Side-chain recognition between a minibinder and a Candidatus Accumulibacter signal-transduction protein

The target is a signal-transduction protein from Candidatus Accumulibacter, possibly a single domain of it.

Target sequence: MELPQHPRIAPLTISSVLALNLPAVHGVTVAATVLEALAVMAKHDVGAVLVLDGERVAGIFCERDYARLALVGAGIADVTSVSQVMTTCAVFATPPQTVQSCLDLMNKKRLQHLPVLEDGKPLALLSMVDLLNETIAHYERISQAHALDQRIMFLQGTYSC

Starting binder sequence: QFSFAYYLHKMLKLMDRIEEMLEARRARRAAGEEEEEEAEEEEEELEEALEELIELFRSFVSQ

Modelled complex:
Amino acid sequence: MELPQHPRIAPLTISSVLALNLPAVHGVTVAATVLEALAVMAKHDVGAVLVLDGERVAGIFCERDYARLALVGAGIADVTSVSQVMTTCAVFATPPQTVQSCLDLMNKKRLQHLPVLEDGKPLALLSMVDLLNETIAHYERISQAHALDQRIMFLQGTYSC
Amino acid sequence: QFSFAYYLHKMLKLMDRIEEMLEARRARRAAGEEEEEEAEEEEEELEEALEELIELFRSFVSQ
């Protein structure tokens, strides 16, 4: 007789994160001003937005980019184009990629936000904190399932199924 | 207090260790059940690594 096996636990993927919590994607065009981008961020309570050139992701504008602008000329957000201060986007994730590989990449490239694309379409803009939160939750679920599995195996050790 | 890079580096190293432990456990279960003593040691090590990761994360987000 085969004892119940521990549930198979696949590595956490971007697709799994999106399935649990699909955040809205917010963006502005490359022609938008920094003030317009900040207004979108404030309206939706997000720390970053995509910068779009047509349907393409041209870059990311985040709170850190604004801090750099403040150092060189804080009074000009209403006339400065977001494209002049944004982080140009050379890197993105796709749904099948693991969260850990994305975190490794973000660490190596010093990125705090990572666009997720599928077939060229932006699905999400995930922060380092978002991915770490989901990683902790994932491992907590594994730990709880393992502890329960050990208790069940102990009880079944005196009792055949 | 501690830099962003410090916490992230530590967390990534722990995640590598945790994934190695989970992969090793998965391989042993596919090949057959292992001794109960080894399973108990693995569980303890896994729990310690997870607790350390959670503590690092809490420190990171309290910045």

All structures and binding effects described here come from prediction rather than measurement.

The binder bearing Arg25→Tyr/Leu53→Arg is predicted to stick to the target worse than the parent sequence, meaning the best design so far, here the starting binder. In the parent, Arg25 hydrogen-bonds to the target's His146, and Leu53 rests against the target's Ile136 and Tyr139. The variant cannot be placed reliably. A charge on that hydrophobic patch may be costly, but the two effects cannot be separated, and neither mutation is kept.

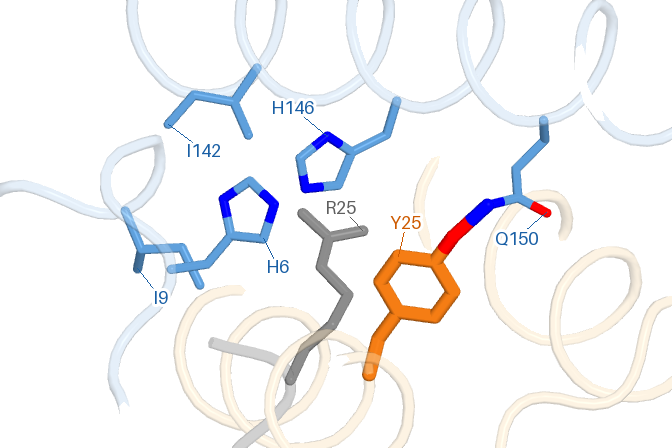
Arg25→Tyr near the target's His146 and Gln150, with the old side chain gray, the new one orange and target residues blue. In every panel, a dashed line is a polar contact in that particular model; the text counts only contacts that most of the models share.

The predicted affinity of the Glu19→Tyr variant, set against the parent sequence, comes out behind. Glu19, on the binder's first helix, lies against the target's Tyr139 and hydrogen-bonds to it. The variant's position is uncertain, but a bulky ring plausibly cannot reproduce the carboxylate's geometry. Glutamate stays.

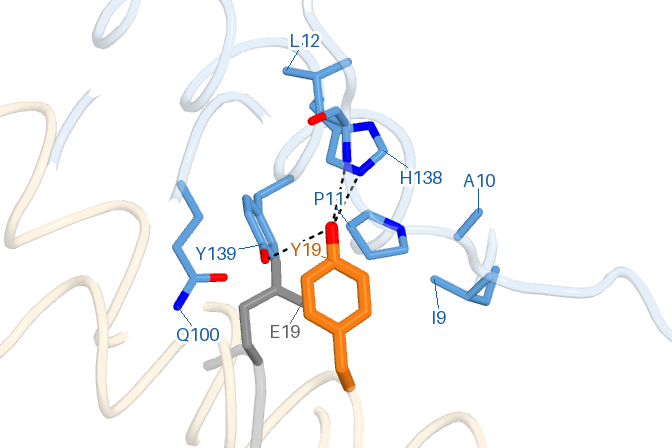
Glu19→Tyr near the target's Ile9, Gln100 and Tyr139.

For Leu8→Glu/Asp16→Lys, the computed result is that binding deteriorates. The parent's Leu8 covers the target's Asn107 and Met128, while Asp16 hydrogen-bonds to the target's Gln100. No dependable complex emerges. Burying a carboxylate or reversing the charge at position 16 could be responsible, and both mutations are dropped.

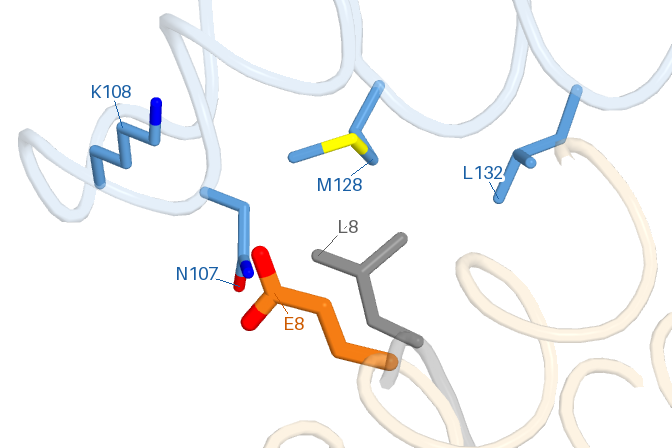
Leu8→Glu, laid onto the earlier design's pose, near the target's Asn107 and Met128.

Glu19→Ile/Arg25→Thr in the binder, compared with the parent sequence, produces looser predicted binding. Isoleucine cannot make Glu19's hydrogen bond to the target's Tyr139, and threonine has much less reach than arginine toward the target's His146. With no reliable placement and two changes at once, the cause remains open. The parent is retained.

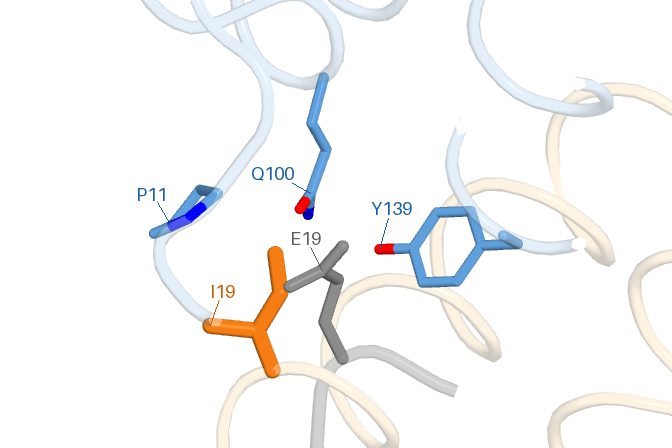
Glu19→Ile near the target's Pro11, Gln100 and Tyr139.

Met11→Leu/Leu53→Asn/Phe60→Glu, placed in the parent sequence, unfavorably shifts modelled binding. Met11 and Phe60 meet the target's Leu132 from opposite binder helices, and Leu53 covers the target's Ile136 and Tyr139. The new arrangement is unresolved, though polar side chains probably suit this greasy surface poorly. None of the three is kept.

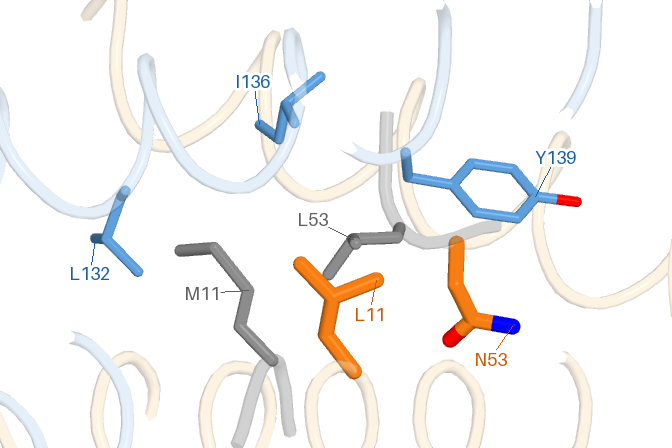
Leu53→Asn and Met11→Leu near the target's Leu132, Ile136 and Tyr139.

The binder bearing Glu23→Ala/Arg26→Ile is predicted to stick to the target better than the parent sequence. Glu23 has no steady partner, and Arg26 only grazes the target's Ile9. Now Ile26 rests on the target's Pro7, with Ala23 brushing Pro7 and Ile9. Elsewhere, the binder's Leu22 gains Ile9 among other added contacts, while its Glu43 loses the target's His146. Shedding charged side chains may let this nonpolar loop approach, though neither mutation can be credited alone. This design becomes the parent.

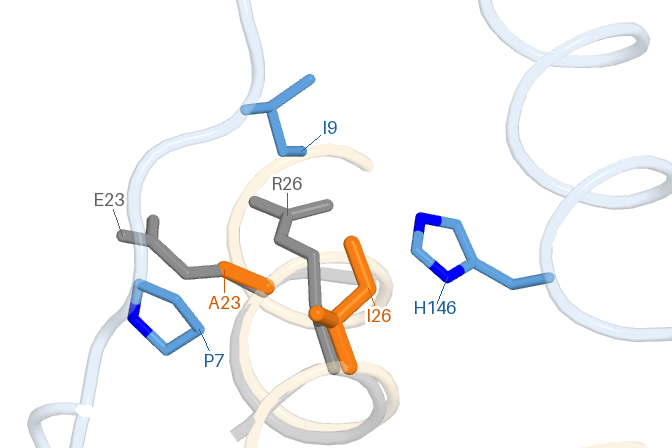
Arg26→Ile and Glu23→Ala near the target's Pro7, Ile9 and His146, with the old binder laid onto the new pose.

The computed affinity of the Phe57→Gln variant comes out ahead of the parent's. Phe57, on the second helix, touches the target's Val129, Leu132, Asn133 and Ile136. Glutamine gives up Val129, keeps Leu132 and Ile136, and hydrogen-bonds to Asn133. It appears to suit this mixed surface, offering methylenes to the aliphatic residues and an amide to the polar one. Gln57 is carried forward.

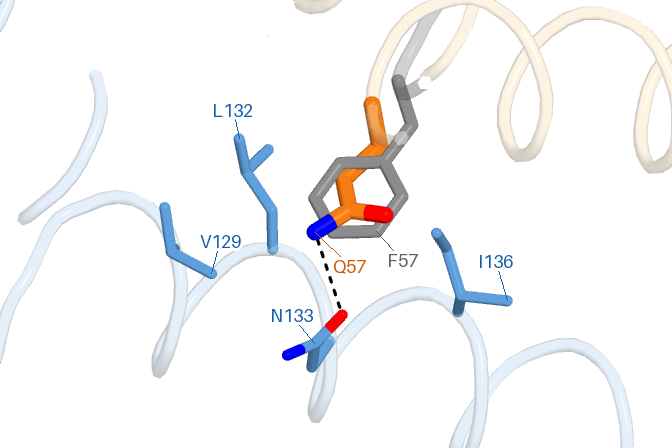
Phe57→Gln near the target's Val129, Leu132, Asn133 and Ile136.

With Leu8→Met, predicted binding improves. Methionine preserves leucine's contacts with the target's Asn107 and Met128 and also reaches Leu103. A longer, flexible, uncharged chain seems to fill this site more completely, and Met8 joins the parent sequence.

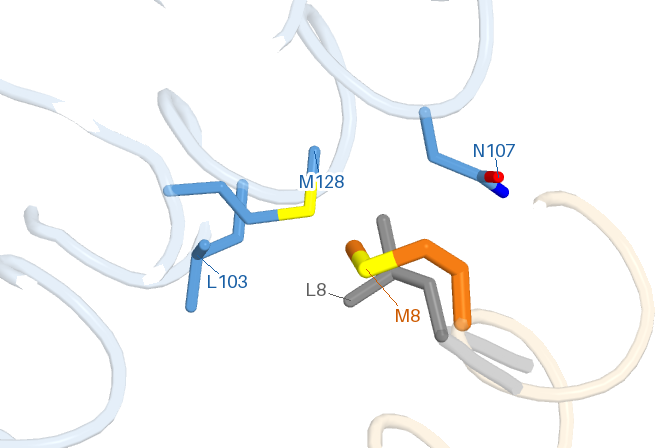
Leu8→Met near the target's Leu103, Asn107 and Met128.

Arg29→Ser, compared with the parent sequence, produces roughly equivalent modelled binding. Arginine leans on the target's His146, whereas serine hydrogen-bonds to the target's Gln150. One interaction apparently offsets the other, and the parent is unchanged.

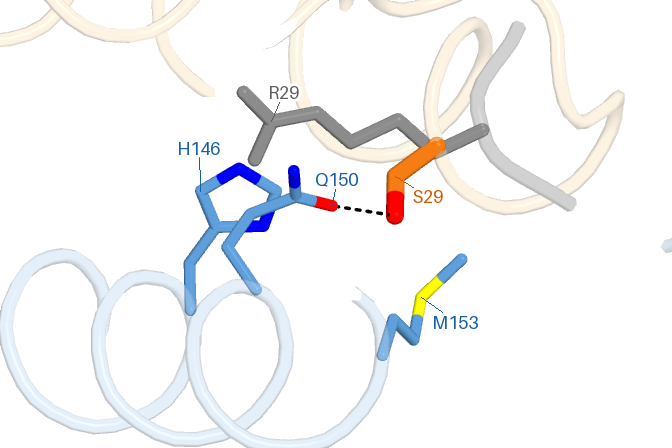
Arg29→Ser near the target's His146, Gln150 and Met153.

Arg25→Ser leaves predicted binding about where it was. In this parent, Arg25 only skims the target's Ser143 and His146. Serine hydrogen-bonds to His146, and contacts appear elsewhere, including the binder's Glu36 with the target's Phe154. These additions bring no clear advantage, so Arg25 remains.

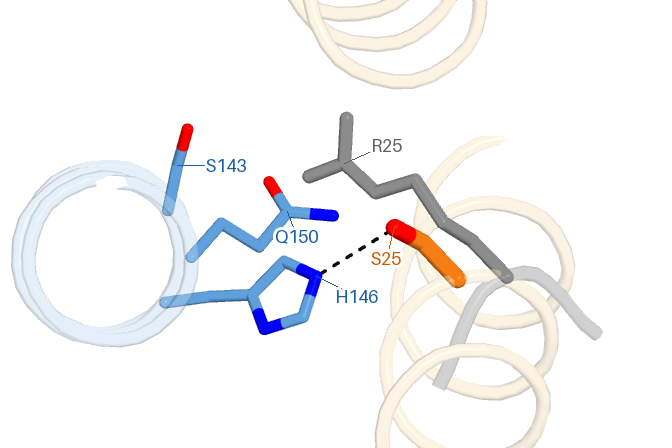
Arg25→Ser near the target's Ser143, His146 and Gln150.

The binder bearing Met15→Ile is predicted to stick far worse than the parent sequence. Met15, midway along the first helix, spans the target's Leu103, Thr135 and Tyr139. The variant has no trustworthy placement. Isoleucine is also hydrophobic, but being shorter and branched near the backbone, it probably cannot bridge the same residues. Methionine stays.

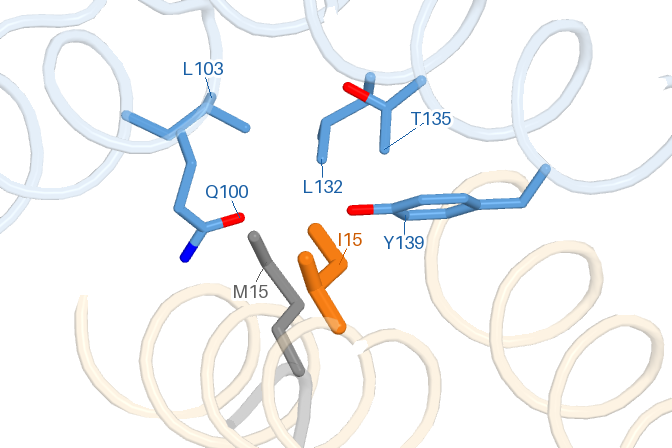
Met15→Ile near the target's Leu103, Thr135 and Tyr139.

The modelled affinity of the Glu19→Asp variant comes out far behind the parent's. Aspartate still touches and hydrogen-bonds to the target's Tyr139, but loses glutamate's contact with the target's Ile9. The binder's Leu22 and Ala23 also lose contacts, while others form elsewhere. Side-chain length seems to matter along with charge, although the contacts do not fully explain so large a drop. Glu19 is retained.

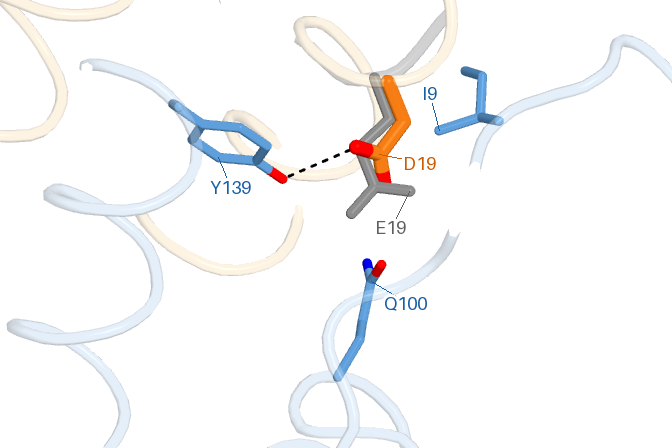
Glu19→Asp near the target's Ile9, Gln100 and Tyr139.

For Glu19→Arg/Ala27→Pro/Arg29→Pro, computed binding deteriorates sharply. The parent's Glu19 engages the target's Ile9 and Tyr139, Arg29 touches the target's His146, and Ala27 has no steady partner. No reliable complex is obtained. The charge reversal could be to blame, as could prolines disrupting the first helix, and all three mutations are discarded.

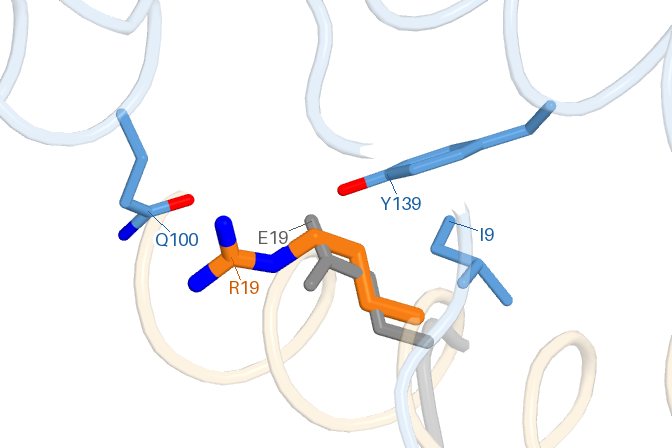
Glu19→Arg, laid onto the earlier design's pose, near the target's Ile9, Gln100 and Tyr139.

Ile18→Trp, compared with the parent sequence, produces much looser predicted binding. Tryptophan keeps isoleucine's contact with the target's Tyr139 and adds Ile142. However, the binder shifts, and its Leu22 loses the target's Tyr139, Ile142 and Ser143. The large indole seems to gain its contact by displacing a well-seated neighbor. Ile18 stays.

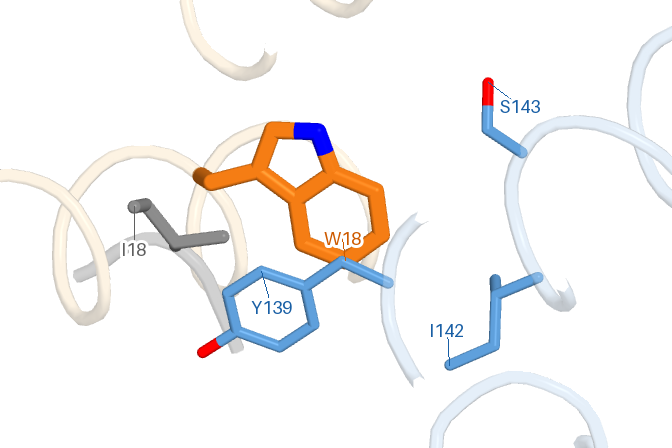
Ile18→Trp near the target's Tyr139, Ile142 and Ser143.

Ala5→Asp/Met15→Ile/Leu46→Asn shifts modelled binding very unfavorably. Asp5 forms a salt bridge with the target's Arg110, where alanine had no steady partner. Ile15 keeps the target's Thr135 and Tyr139 but misses Leu103, and Asn46 loses leucine's slight touch on the target's Ser143. Because Met15→Ile alone also causes a large predicted loss, it is the likeliest cause, and the salt bridge does not rescue the design. The parent stands.

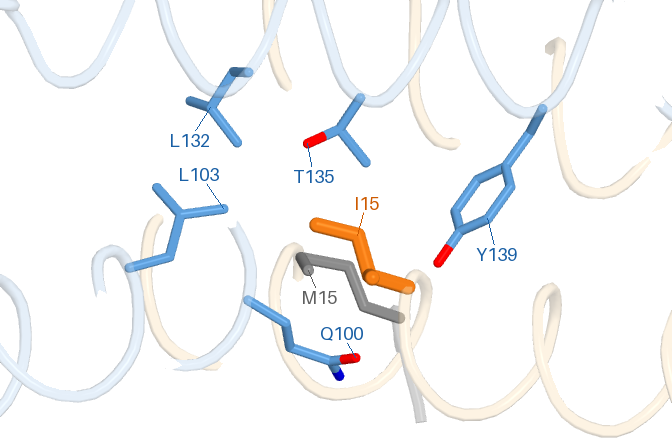
Met15→Ile near the target's Leu103, Leu132, Thr135 and Tyr139.

The binder bearing Arg29→Ser/Leu50→Ile/Ile54→Ala is predicted to stick better than the parent sequence. Ser29 again trades the target's His146 for a hydrogen bond to Gln150. Ile50 keeps the target's Tyr139 and adds Glu140, while Ala54 retains only a trace of isoleucine's contact with Ile136. The binder's Glu34 also hydrogen-bonds to Gln150, and its Glu36 and Ala39 meet the target's Phe154. Since Arg29→Ser alone is about neutral, the gain probably involves one or both second-helix mutations, perhaps by reseating that helix. All three are carried forward.

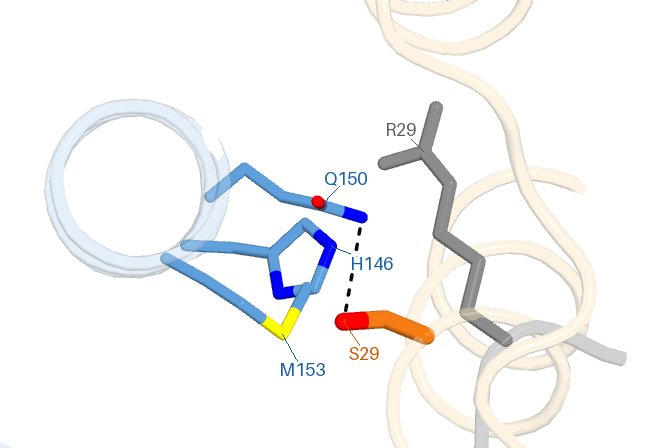
Arg29→Ser near the target's His146, Gln150 and Met153.

This design, Leu8→Met/Glu23→Ala/Arg26→Ile/Arg29→Ser/Leu50→Ile/Ile54→Ala/Phe57→Gln relative to the start, is the best overall and is predicted to bind far better than the starting binder.

Final binder sequence: QFSFAYYMHKMLKLMDRIEEMLAARIARSAAGEEEEEEAEEEEEELEEAIEELAELQRSFVSQ

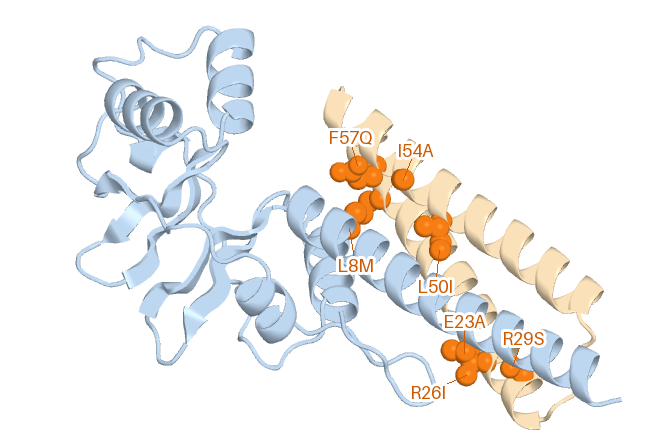
The whole final complex, with the target pale blue, the binder pale orange and side chains that differ from the start as orange spheres.

The predictions favor a binder that lays two helices along the target's largely hydrophobic surface of Leu103, Met128, Leu132, Ile136 and Tyr139. On the binder's first helix, they favor flexible methionines at positions 8 and 15, both reaching Leu103, with Phe4, Met11 and Leu12 alongside. Around the target's Tyr139, they favor a modest aliphatic residue at binder position 18, a well-seated Leu22, and glutamate at 19, which hydrogen-bonds to Tyr139 while reaching Ile9. Uncharged residues at 23 and 26 are favored as a pair.

On the second helix, the preferred design keeps Leu53 and Phe60 hydrophobic, combines Ile50 with a small Ala54, and offers Gln57 to the target's Asn133. Binder positions 25 and 29, near the target's His146 and Gln150, each tolerate arginine or serine. The predictions argue against isoleucine at 15, tryptophan at 18 and every replacement tried at 19. Less certainly, since these come in combinations, they disfavor prolines in the first helix and charged or polar residues at 8, 53 and 60.